User: I want to learn what makes a binder better against one target, starting with the surface it covers. The target is a DUF3489 domain-containing protein from Alphaproteobacteria, and the binder is a minibinder of 64 residues.
Target sequence: MSQMQKTETKMEPIRSEKIAAPRAGSKQAKLVAMLSRKNGITISKASEALGWQNHTTSATMTGLRKRGYEIERVDRDNKENIYVIRGETNASN
Starting binder sequence: SDDDEDLEEDIEIFEDIFEEFARENGDEPLNYEFFLRLEDYLRRKNPRLYRKFRDFFDEILEML

The predicted pose of the binder on its target:
């Protein structure tokens, strides 16, 4: 009941339930990191950072969404939409 | 305005096709074969859109 003493002495394995996170250093891992920032990122900026075309970036986000990432589109006035991973664990407002 | 922001529309259509394909294929894991079949499905369903997403399939198939 009150398990303040976590049996999870292995901090890393606790994240195994999360989506199969991309390998560190991979382009998908970079995309997830950019999407996880408080302000997210535009497709154009993510594409430039990854060396991808915009459609490649968008399709990759769709695949990530299917893997359980909650990627939200935030409309902006006169600017490209922002994409951000929105999750209860990533909320920092 | 009409500043050729086809990307947003293309994204919506791609997502709809992706979802339709995934539903018809019973929640298969997102592996190499899944994306290979999705590529063929998109090409038949919307050839114009497929052309814009070809590089995605190159990237994801190379990664898997």
């Amino acid at each position: 009941m009150s398990q303040m003493q976590k049996t999870e002495t292995k901090m890393e394995p606790i994240r195994s339930e999360k989506i199969a996170a991309p390998r560190a250093g991979s382009k998908q891992a970079k995309l997830v990191a950019m999407l996880s920032r408080k302000n997210g990122i535009t497709i154009s900026k993510a594409s430039e950072a990854l060396g991808w075309q915009n459609h490649t970036t968008s399709a990759t986000m769709t695949g990530l969404r299917k893997r359980g990432y909650e990627i939200e589109r935030v409309d902006r006035d006169n600017k490209e939409n922002i994409y951000v991973i929105r999750g209860e664990t990533n909320a920092s407002n | 305005s009409d500043d050729d922001e086809d990307l947003e529309e293309d994204i919506e259509i791609f997502e709809d096709i992706f979802e339709e394909f995934a539903r018809e294929n019973g929640d298969e894991p997102l592996n190499y074969e899944f994306f290979l079949r999705l590529e063929d499905y998109l090409r038949r369903k919307n050839p114009r859109l497929y052309r814009k997403f070809r590089d995605f399939f190159d990237e994801i198939l190379e990664m898997l």
What does the binder sit on?

Reply: It covers a mostly helical face of the target, with a loop at one edge. The target's Ile43, Asn54, His55, Ala59, Thr62 and Gly63 offer small, greasy and polar patches, while Arg23, Lys27, Lys66 and Arg67 make the surroundings basic. Two binder helices do most of the work. Helix 1 places Leu7, Ile11, Phe14 and Phe18 on this face, and helix 3 adds Lys52, Phe53, Asp55, Phe56, Glu59 and Met63. Structures and binding effects alike are inferred by computation here; none of them has been observed in an experiment.

User: Glu15 lies on helix 1 of the binder. Does E15T strengthen how the binder holds onto the target?

Reply: No, predicted binding stays roughly where it was, so the starting design remains the current lead. Glu15 packs against the target's Thr62 and forms a salt bridge with its Arg65. Thr15 gives up that charged contact and hydrogen-bonds to Thr62 instead. A plausible reading is that the new polar contact roughly offsets the lost charge pairing.

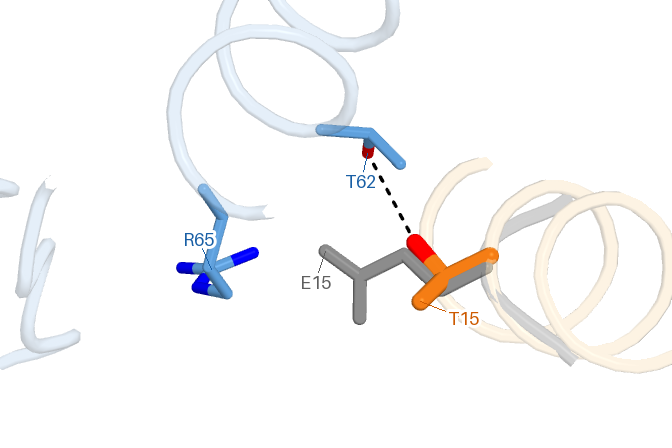
E15T, with the old side chain in gray, the new one in orange, and the target's Thr62 and Arg65 in blue. The close-ups each come from a single predicted structure, whose polar contacts are dashed; the description keeps to bonds found in a majority of the models.

User: Is predicted binding to the target worse or better with L7E, near the start of helix 1?

Reply: Much worse, by the prediction, and the lead is unchanged. Leu7 nestles against Ile43, Asn54 and His55 of the target. For Glu7 the model finds no placement it can trust, so there are no new contacts to compare. The likely problem is a charged side chain where a greasy one had been resting partly on an isoleucine.

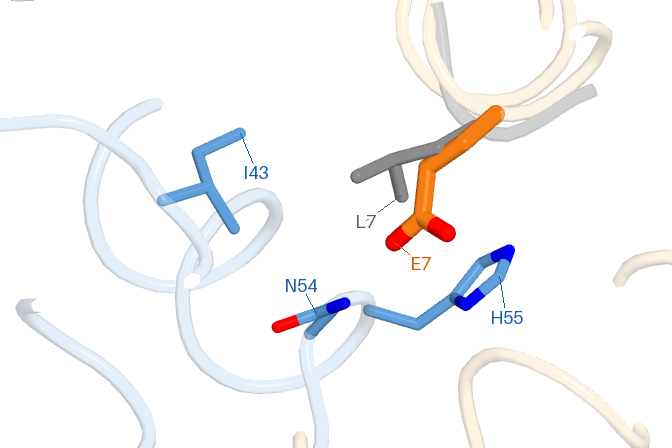
L7E, with the variant laid onto the earlier design's pose, beside the target's Ile43, Asn54 and His55.

User: How does the F18A variant compare with the current lead in its affinity for the target? Phe18 is further along helix 1.

Reply: It falls short of the lead in predicted affinity, so Phe18 stays. The phenylalanine covers the target's Thr62, Gly63 and Lys66. With Ala18 the predicted complex is too uncertain to read contacts from. Alanine is far smaller and has no ring, so it probably leaves much of that patch uncovered.

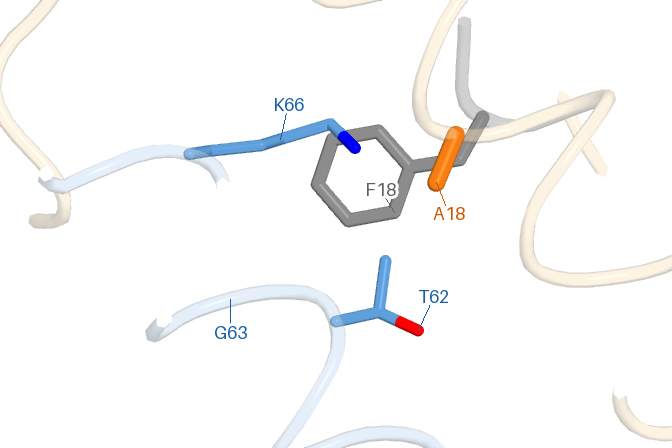
F18A, shown with the target's Thr62, Gly63 and Lys66.

User: What consequence does D55Q, on helix 3, have for the binding of the binder to the target?

Reply: Binding becomes stronger in the prediction, and this variant is now the current lead. Asp55 makes a single hydrogen bond, to the target's Gln53. Gln55 packs on Trp52, Gln53 and Thr56, and its side chain hydrogen-bonds to the backbone of Gln53 and to Thr56. The whole pose also shifts, and the binder's Glu59 gains a salt bridge with the target's Lys27. The longer, uncharged side chain probably helps by reaching more of this polar patch, though the shift in pose may contribute too.

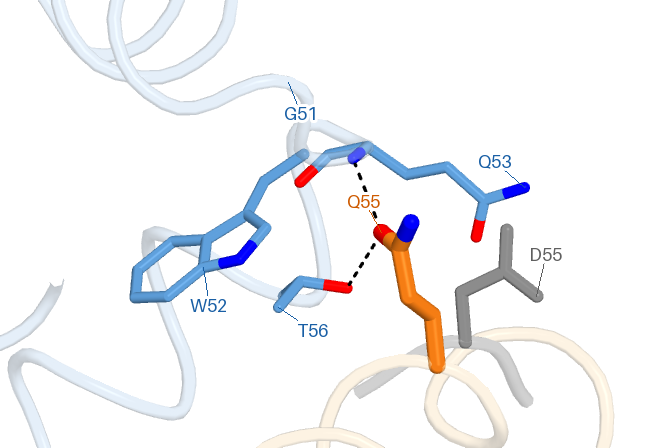
D55Q, shown with the target's Gly51, Trp52, Gln53 and Thr56.

User: Does K52L, also on helix 3, strengthen how the binder holds onto the target?

Reply: No, predicted binding gets much weaker, and the lead keeps Lys52. That lysine packs against the target's His55. Once leucine replaces it, the model no longer settles on a dependable pose. Leucine lacks the lysine's charge and length, and either loss might matter, but the one recorded contact does not explain so large a drop.

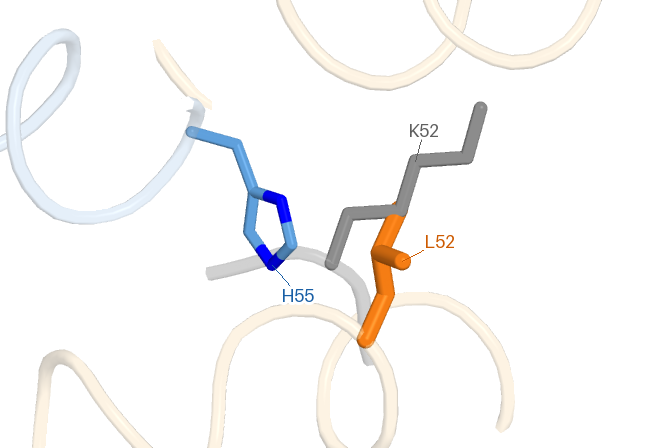
K52L, shown with the target's His55.

User: Position 55 now holds glutamine. Is predicted binding worse or better with Q55F?

Reply: Worse, so Gln55 remains in the lead. Phe55 packs only on the target's Gln53, whereas Gln55 also touches Trp52 and Thr56 and makes two kinds of hydrogen bond. Elsewhere on the binder, Phe56 loses the hydrogen bond from its backbone to Thr56, and Glu59 loses its salt bridge with Lys27. Phenylalanine's side chain cannot hydrogen-bond as an amide does, which probably costs it in this polar spot.

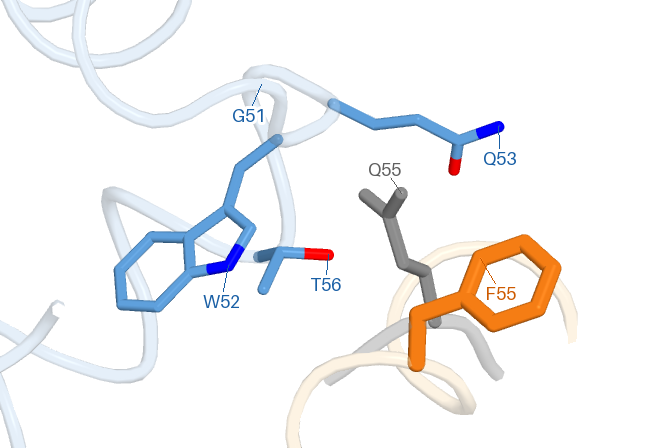
Q55F, shown with the target's Gly51, Trp52, Gln53 and Thr56.

User: And how does Q55R compare with the current lead in its affinity for the target?

Reply: It is also predicted to bind less well than the lead, which does not change. Arg55 keeps only the packing on Gln53. The binder's Glu19 no longer packs on the target's Lys66, and Glu59 again loses its salt bridge with Lys27. Arginine can form hydrogen bonds, but none is seen here. Its positive charge may be poorly suited to a surface that already carries several basic residues.

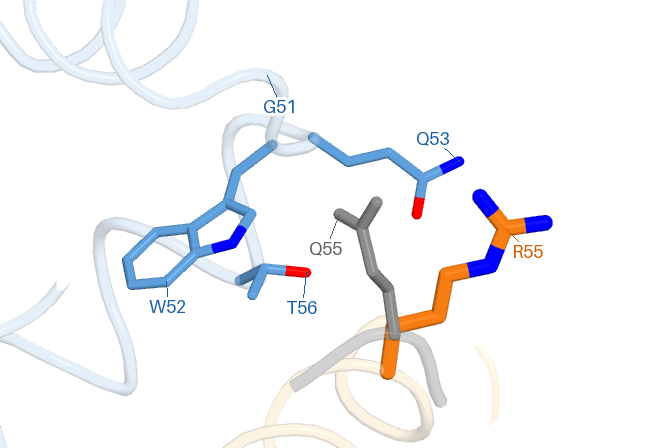
Q55R, shown with the target's Gly51, Trp52, Gln53 and Thr56.

User: Back on helix 1, what consequence does E15Q have for the binding of the binder to the target?

Reply: Binding becomes much weaker in the prediction, and Glu15 stays. In the current lead, Glu15 hydrogen-bonds to the target's Thr62 and packs on it. No believable pose emerges for Gln15, so its contacts are unknown. Loss of the negative charge is not a sufficient explanation, because the uncharged Thr15 held level when tested on the starting design. The contacts leave this result unexplained.

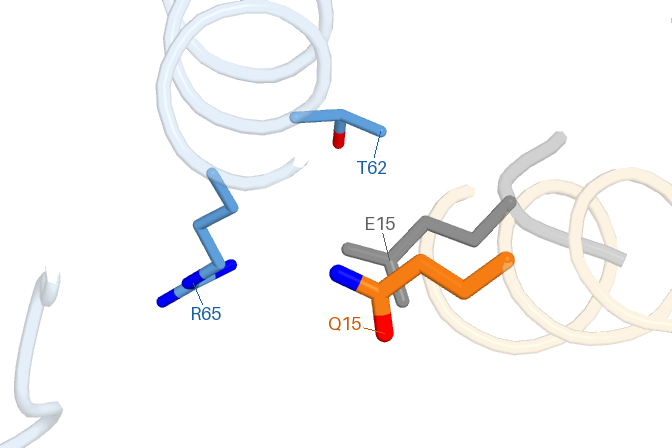
E15Q, shown with the target's Thr62 and Arg65.

User: Does D3N, close to the binder's first residue, strengthen how the binder holds onto the target?

Reply: No, predicted binding stays about the same, and the lead is kept as it is. Asp3 has no steady contact with the target, and neither does Asn3. The substitution removes a negative charge, but at a place that appears to lie outside the working interface, which fits the lack of any clear effect.

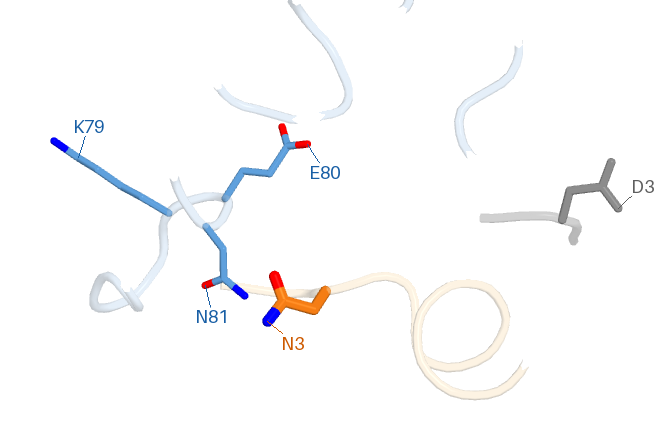
D3N, with the old binder laid onto the new pose, near the target's Lys79, Glu80 and Asn81.

User: Is predicted binding worse or better with K52R, which keeps the positive charge at position 52?

Reply: Much worse, and Lys52 again stays in the lead. The lysine's packing on the target's His55 is the only contact available for comparison, since the pose with Arg52 cannot be relied on. Because arginine is also positively charged, charge alone does not account for the preference for lysine. Arginine's bulkier head may fit badly, but that is a guess the contacts cannot confirm.

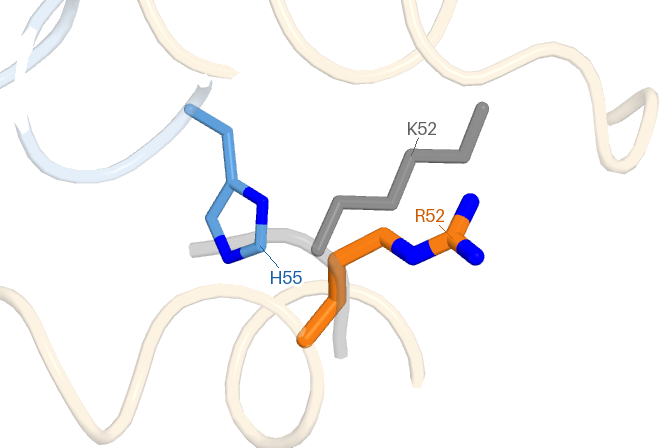
K52R, shown with the target's His55.

User: The neighbouring residue is Phe53. How does the F53V variant compare with the current lead in its affinity for the target?

Reply: It falls far short in predicted affinity, so the lead retains Phe53. The phenylalanine packs on the target's His55 and Ala59. With Val53 the model offers no firm arrangement of the two proteins. Valine is still greasy, but it is smaller and has no aromatic ring, so it probably fills less of the space over these two residues.

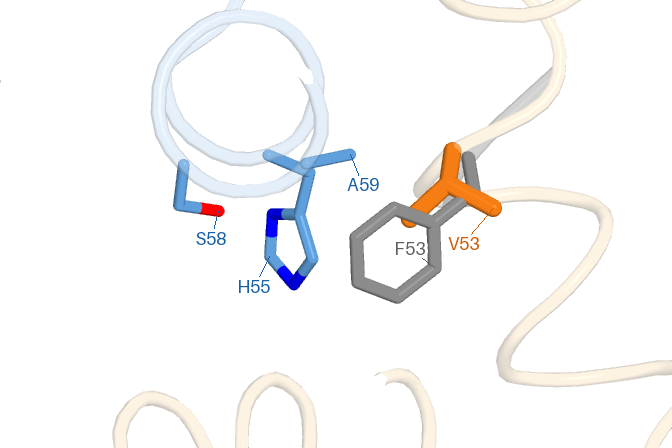
F53V, with the variant laid onto the earlier design's pose, beside the target's His55, Ser58 and Ala59.

User: What consequence does L7K have for the binding of the binder to the target?

Reply: Binding becomes much weaker, according to the prediction, and Leu7 is kept. Leu7 still rests on the target's Ile43, Asn54 and His55 in the lead, while the placement of the Lys7 variant is unresolved. Glutamate did badly here as well, so the sign of the charge seems not to be the issue. A charged group of either kind is probably a poor replacement for leucine's greasy surface.

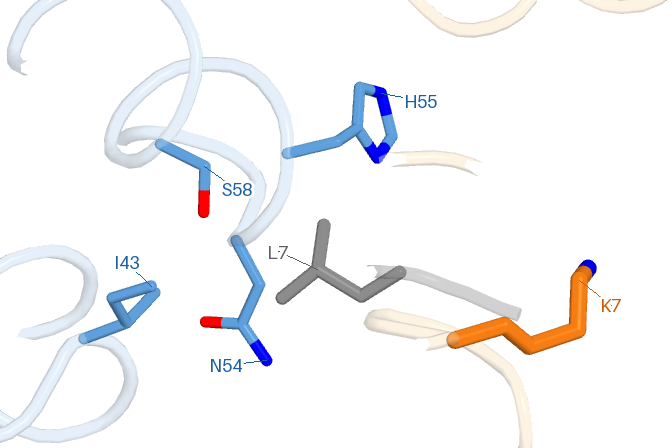
L7K, shown with the target's Ile43, Asn54, His55 and Ser58.

User: Does F14M, in the middle of helix 1, strengthen how the binder holds onto the target?

Reply: No, predicted binding gets much weaker, and the lead does not change. Phe14 packs on the target's Ala59 and Thr62. The prediction for Met14 is not certain enough to show what takes over those contacts. Methionine is also greasy, so greasiness alone does not seem to be enough. The flat aromatic ring may be what suits this patch.

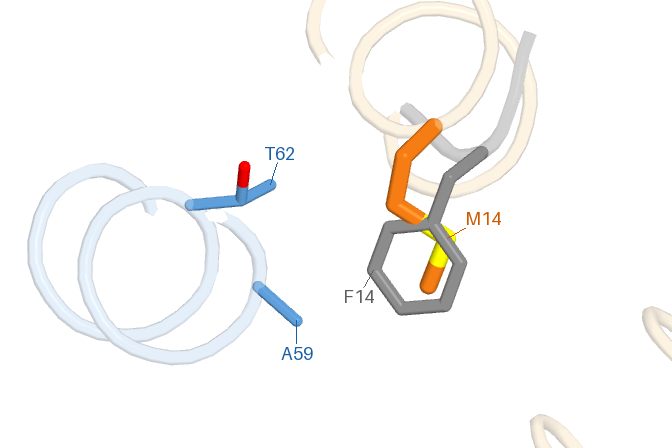
F14M, shown with the target's Ala59 and Thr62.

User: Is predicted binding worse or better with L7A, which puts a small uncharged residue at position 7?

Reply: Much worse, so Leu7 stays. Its contacts with the target's Ile43, Asn54 and His55 have no reliable counterpart in the Ala7 variant, whose pose is left in doubt. Alanine brings no charge, so here the likely cost is size: it is too short to cover what leucine covers.

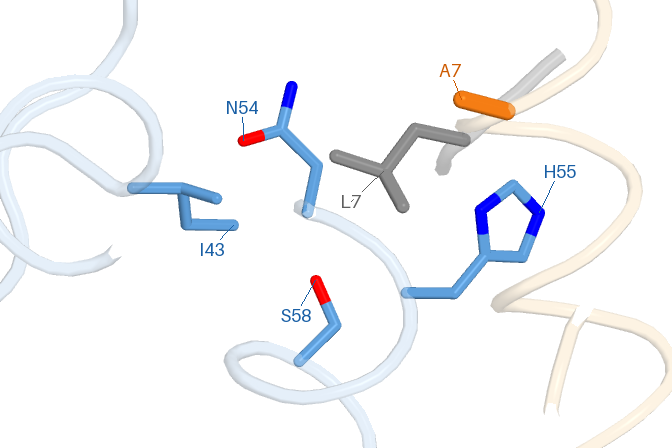
L7A, shown with the target's Ile43, Asn54, His55 and Ser58.

User: Near the end of helix 3 sits Met63. How does the M63E variant compare with the current lead in its affinity for the target?

Reply: It outperforms the lead in the prediction and takes its place, so Glu63 is carried forward together with Gln55. Met63 only packs on the target's Gln28. Glu63 packs on Ser26, and its side chain hydrogen-bonds to the backbone of Lys27, while its own backbone hydrogen-bonds to Arg23. A negatively charged, polar side chain probably suits this basic, polar stretch better than a greasy one.

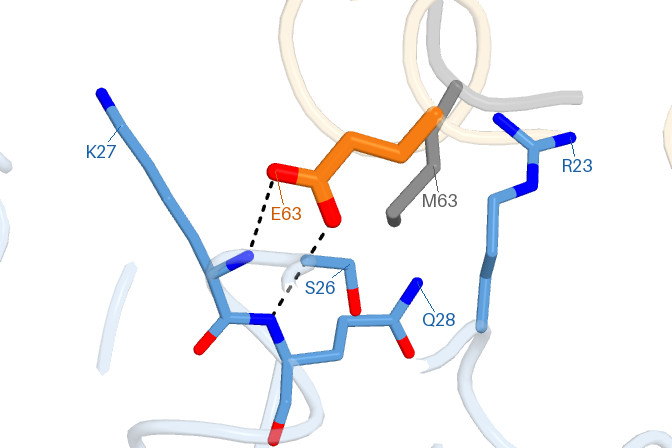
M63E, shown with the target's Arg23, Ser26, Lys27 and Gln28.

User: What consequence does D4E, near the start of the binder, have for the binding of the binder to the target?

Reply: None of note: predicted binding is about the same, and the lead stands. Asp4 has no steady contact with the target. Glu4 keeps the negative charge on a longer side chain and comes near the target's Glu80, which is also negative. That offers nothing useful to hold, yet any repulsion seems too minor to show.

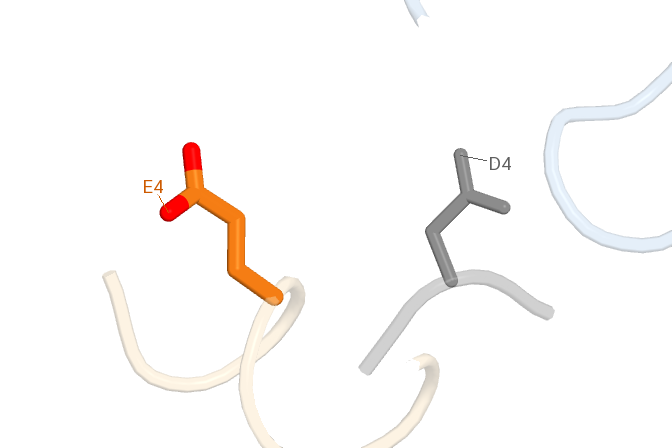
D4E, with the old binder laid onto the new pose and no target residue close enough to be drawn.

User: Does F18W strengthen how the binder holds onto the target?

Reply: Yes, it is predicted to strengthen binding, and Trp18 joins Gln55 and Glu63 in the new lead. Trp18 packs on the same target residues as Phe18 did: Thr62, Gly63 and Lys66. Phe14 meanwhile loses its packing on Thr62, so the list of contacts does not itself show a gain. Tryptophan's larger aromatic surface may cover the patch more fully, which would also fit the poor showing of alanine here.

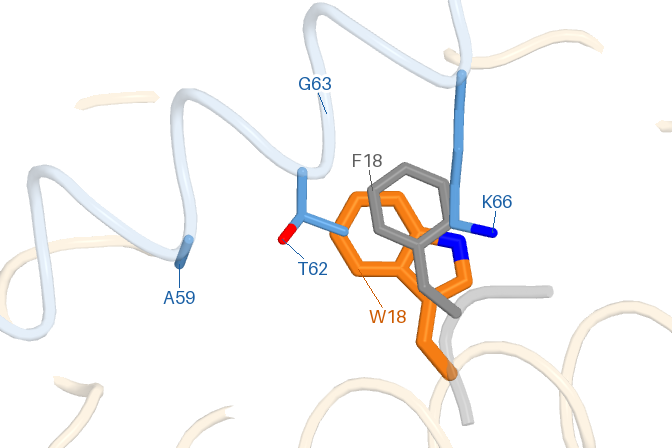
F18W, shown with the target's Ala59, Thr62, Gly63 and Lys66.

User: Is predicted binding worse or better with L30Q, in the loop after helix 1?

Reply: Neither; it is about the same, and Leu30 stays in the lead. Leu30 packs on the target's Lys66 and Arg67. Gln30 packs on Gly63 and Arg67, and its side chain hydrogen-bonds to the backbone of Gly63. The polar contact gained probably makes up for the greasy contact lost, with no clear net benefit.

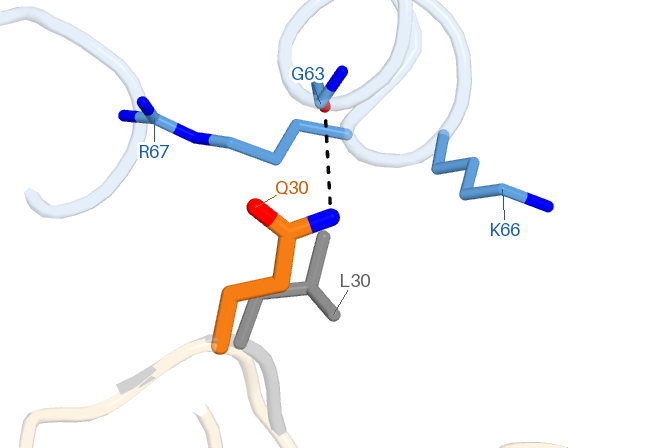
L30Q, shown with the target's Gly63, Lys66 and Arg67.

User: Which design is the best overall, and what does this target want from a binder?

Reply: The best is the lead carrying D55Q, M63E and F18W, which is predicted to bind far better than the starting design.
Final binder sequence: SDDDEDLEEDIEIFEDIWEEFARENGDEPLNYEFFLRLEDYLRRKNPRLYRKFRQFFDEILEEL

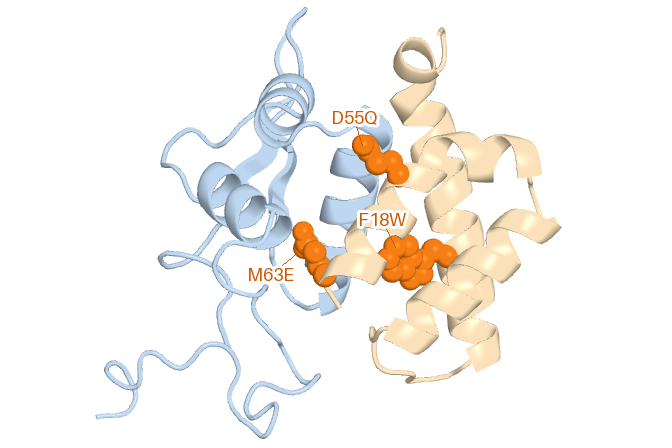
The whole final complex, with the target in pale blue, the binder in pale orange, and the side chains that differ from the start as orange spheres.

The predictions favor a greasy and aromatic core along helix 1. Position 7 wants leucine over the target's Ile43, Asn54 and His55; glutamate, lysine and alanine all fare much worse. Position 14 favors phenylalanine over methionine. Position 18 wants a large aromatic residue, with tryptophan ahead of phenylalanine and alanine behind both.

On helix 3, the predictions favor keeping Phe53 rather than valine, and Lys52 rather than leucine or arginine, although the reason for lysine remains unclear. Position 55 wants a neutral side chain that can hydrogen-bond around Trp52, Gln53 and Thr56: glutamine is ahead of aspartate, phenylalanine and arginine. Position 63, beside Arg23 and Lys27, favors glutamate over methionine.

Position 15 calls for caution: threonine does about as well as glutamate, yet glutamine does much worse. Position 30 accepts leucine or glutamine. Positions 3 and 4 make no steady contact in the lead, and the changes tried there bring no clear gain.

What to avoid, then, is charge or lost bulk at position 7, small side chains at positions 18 and 53, and a greasy or positively charged residue at position 55. Whether the final design really binds remains unknown.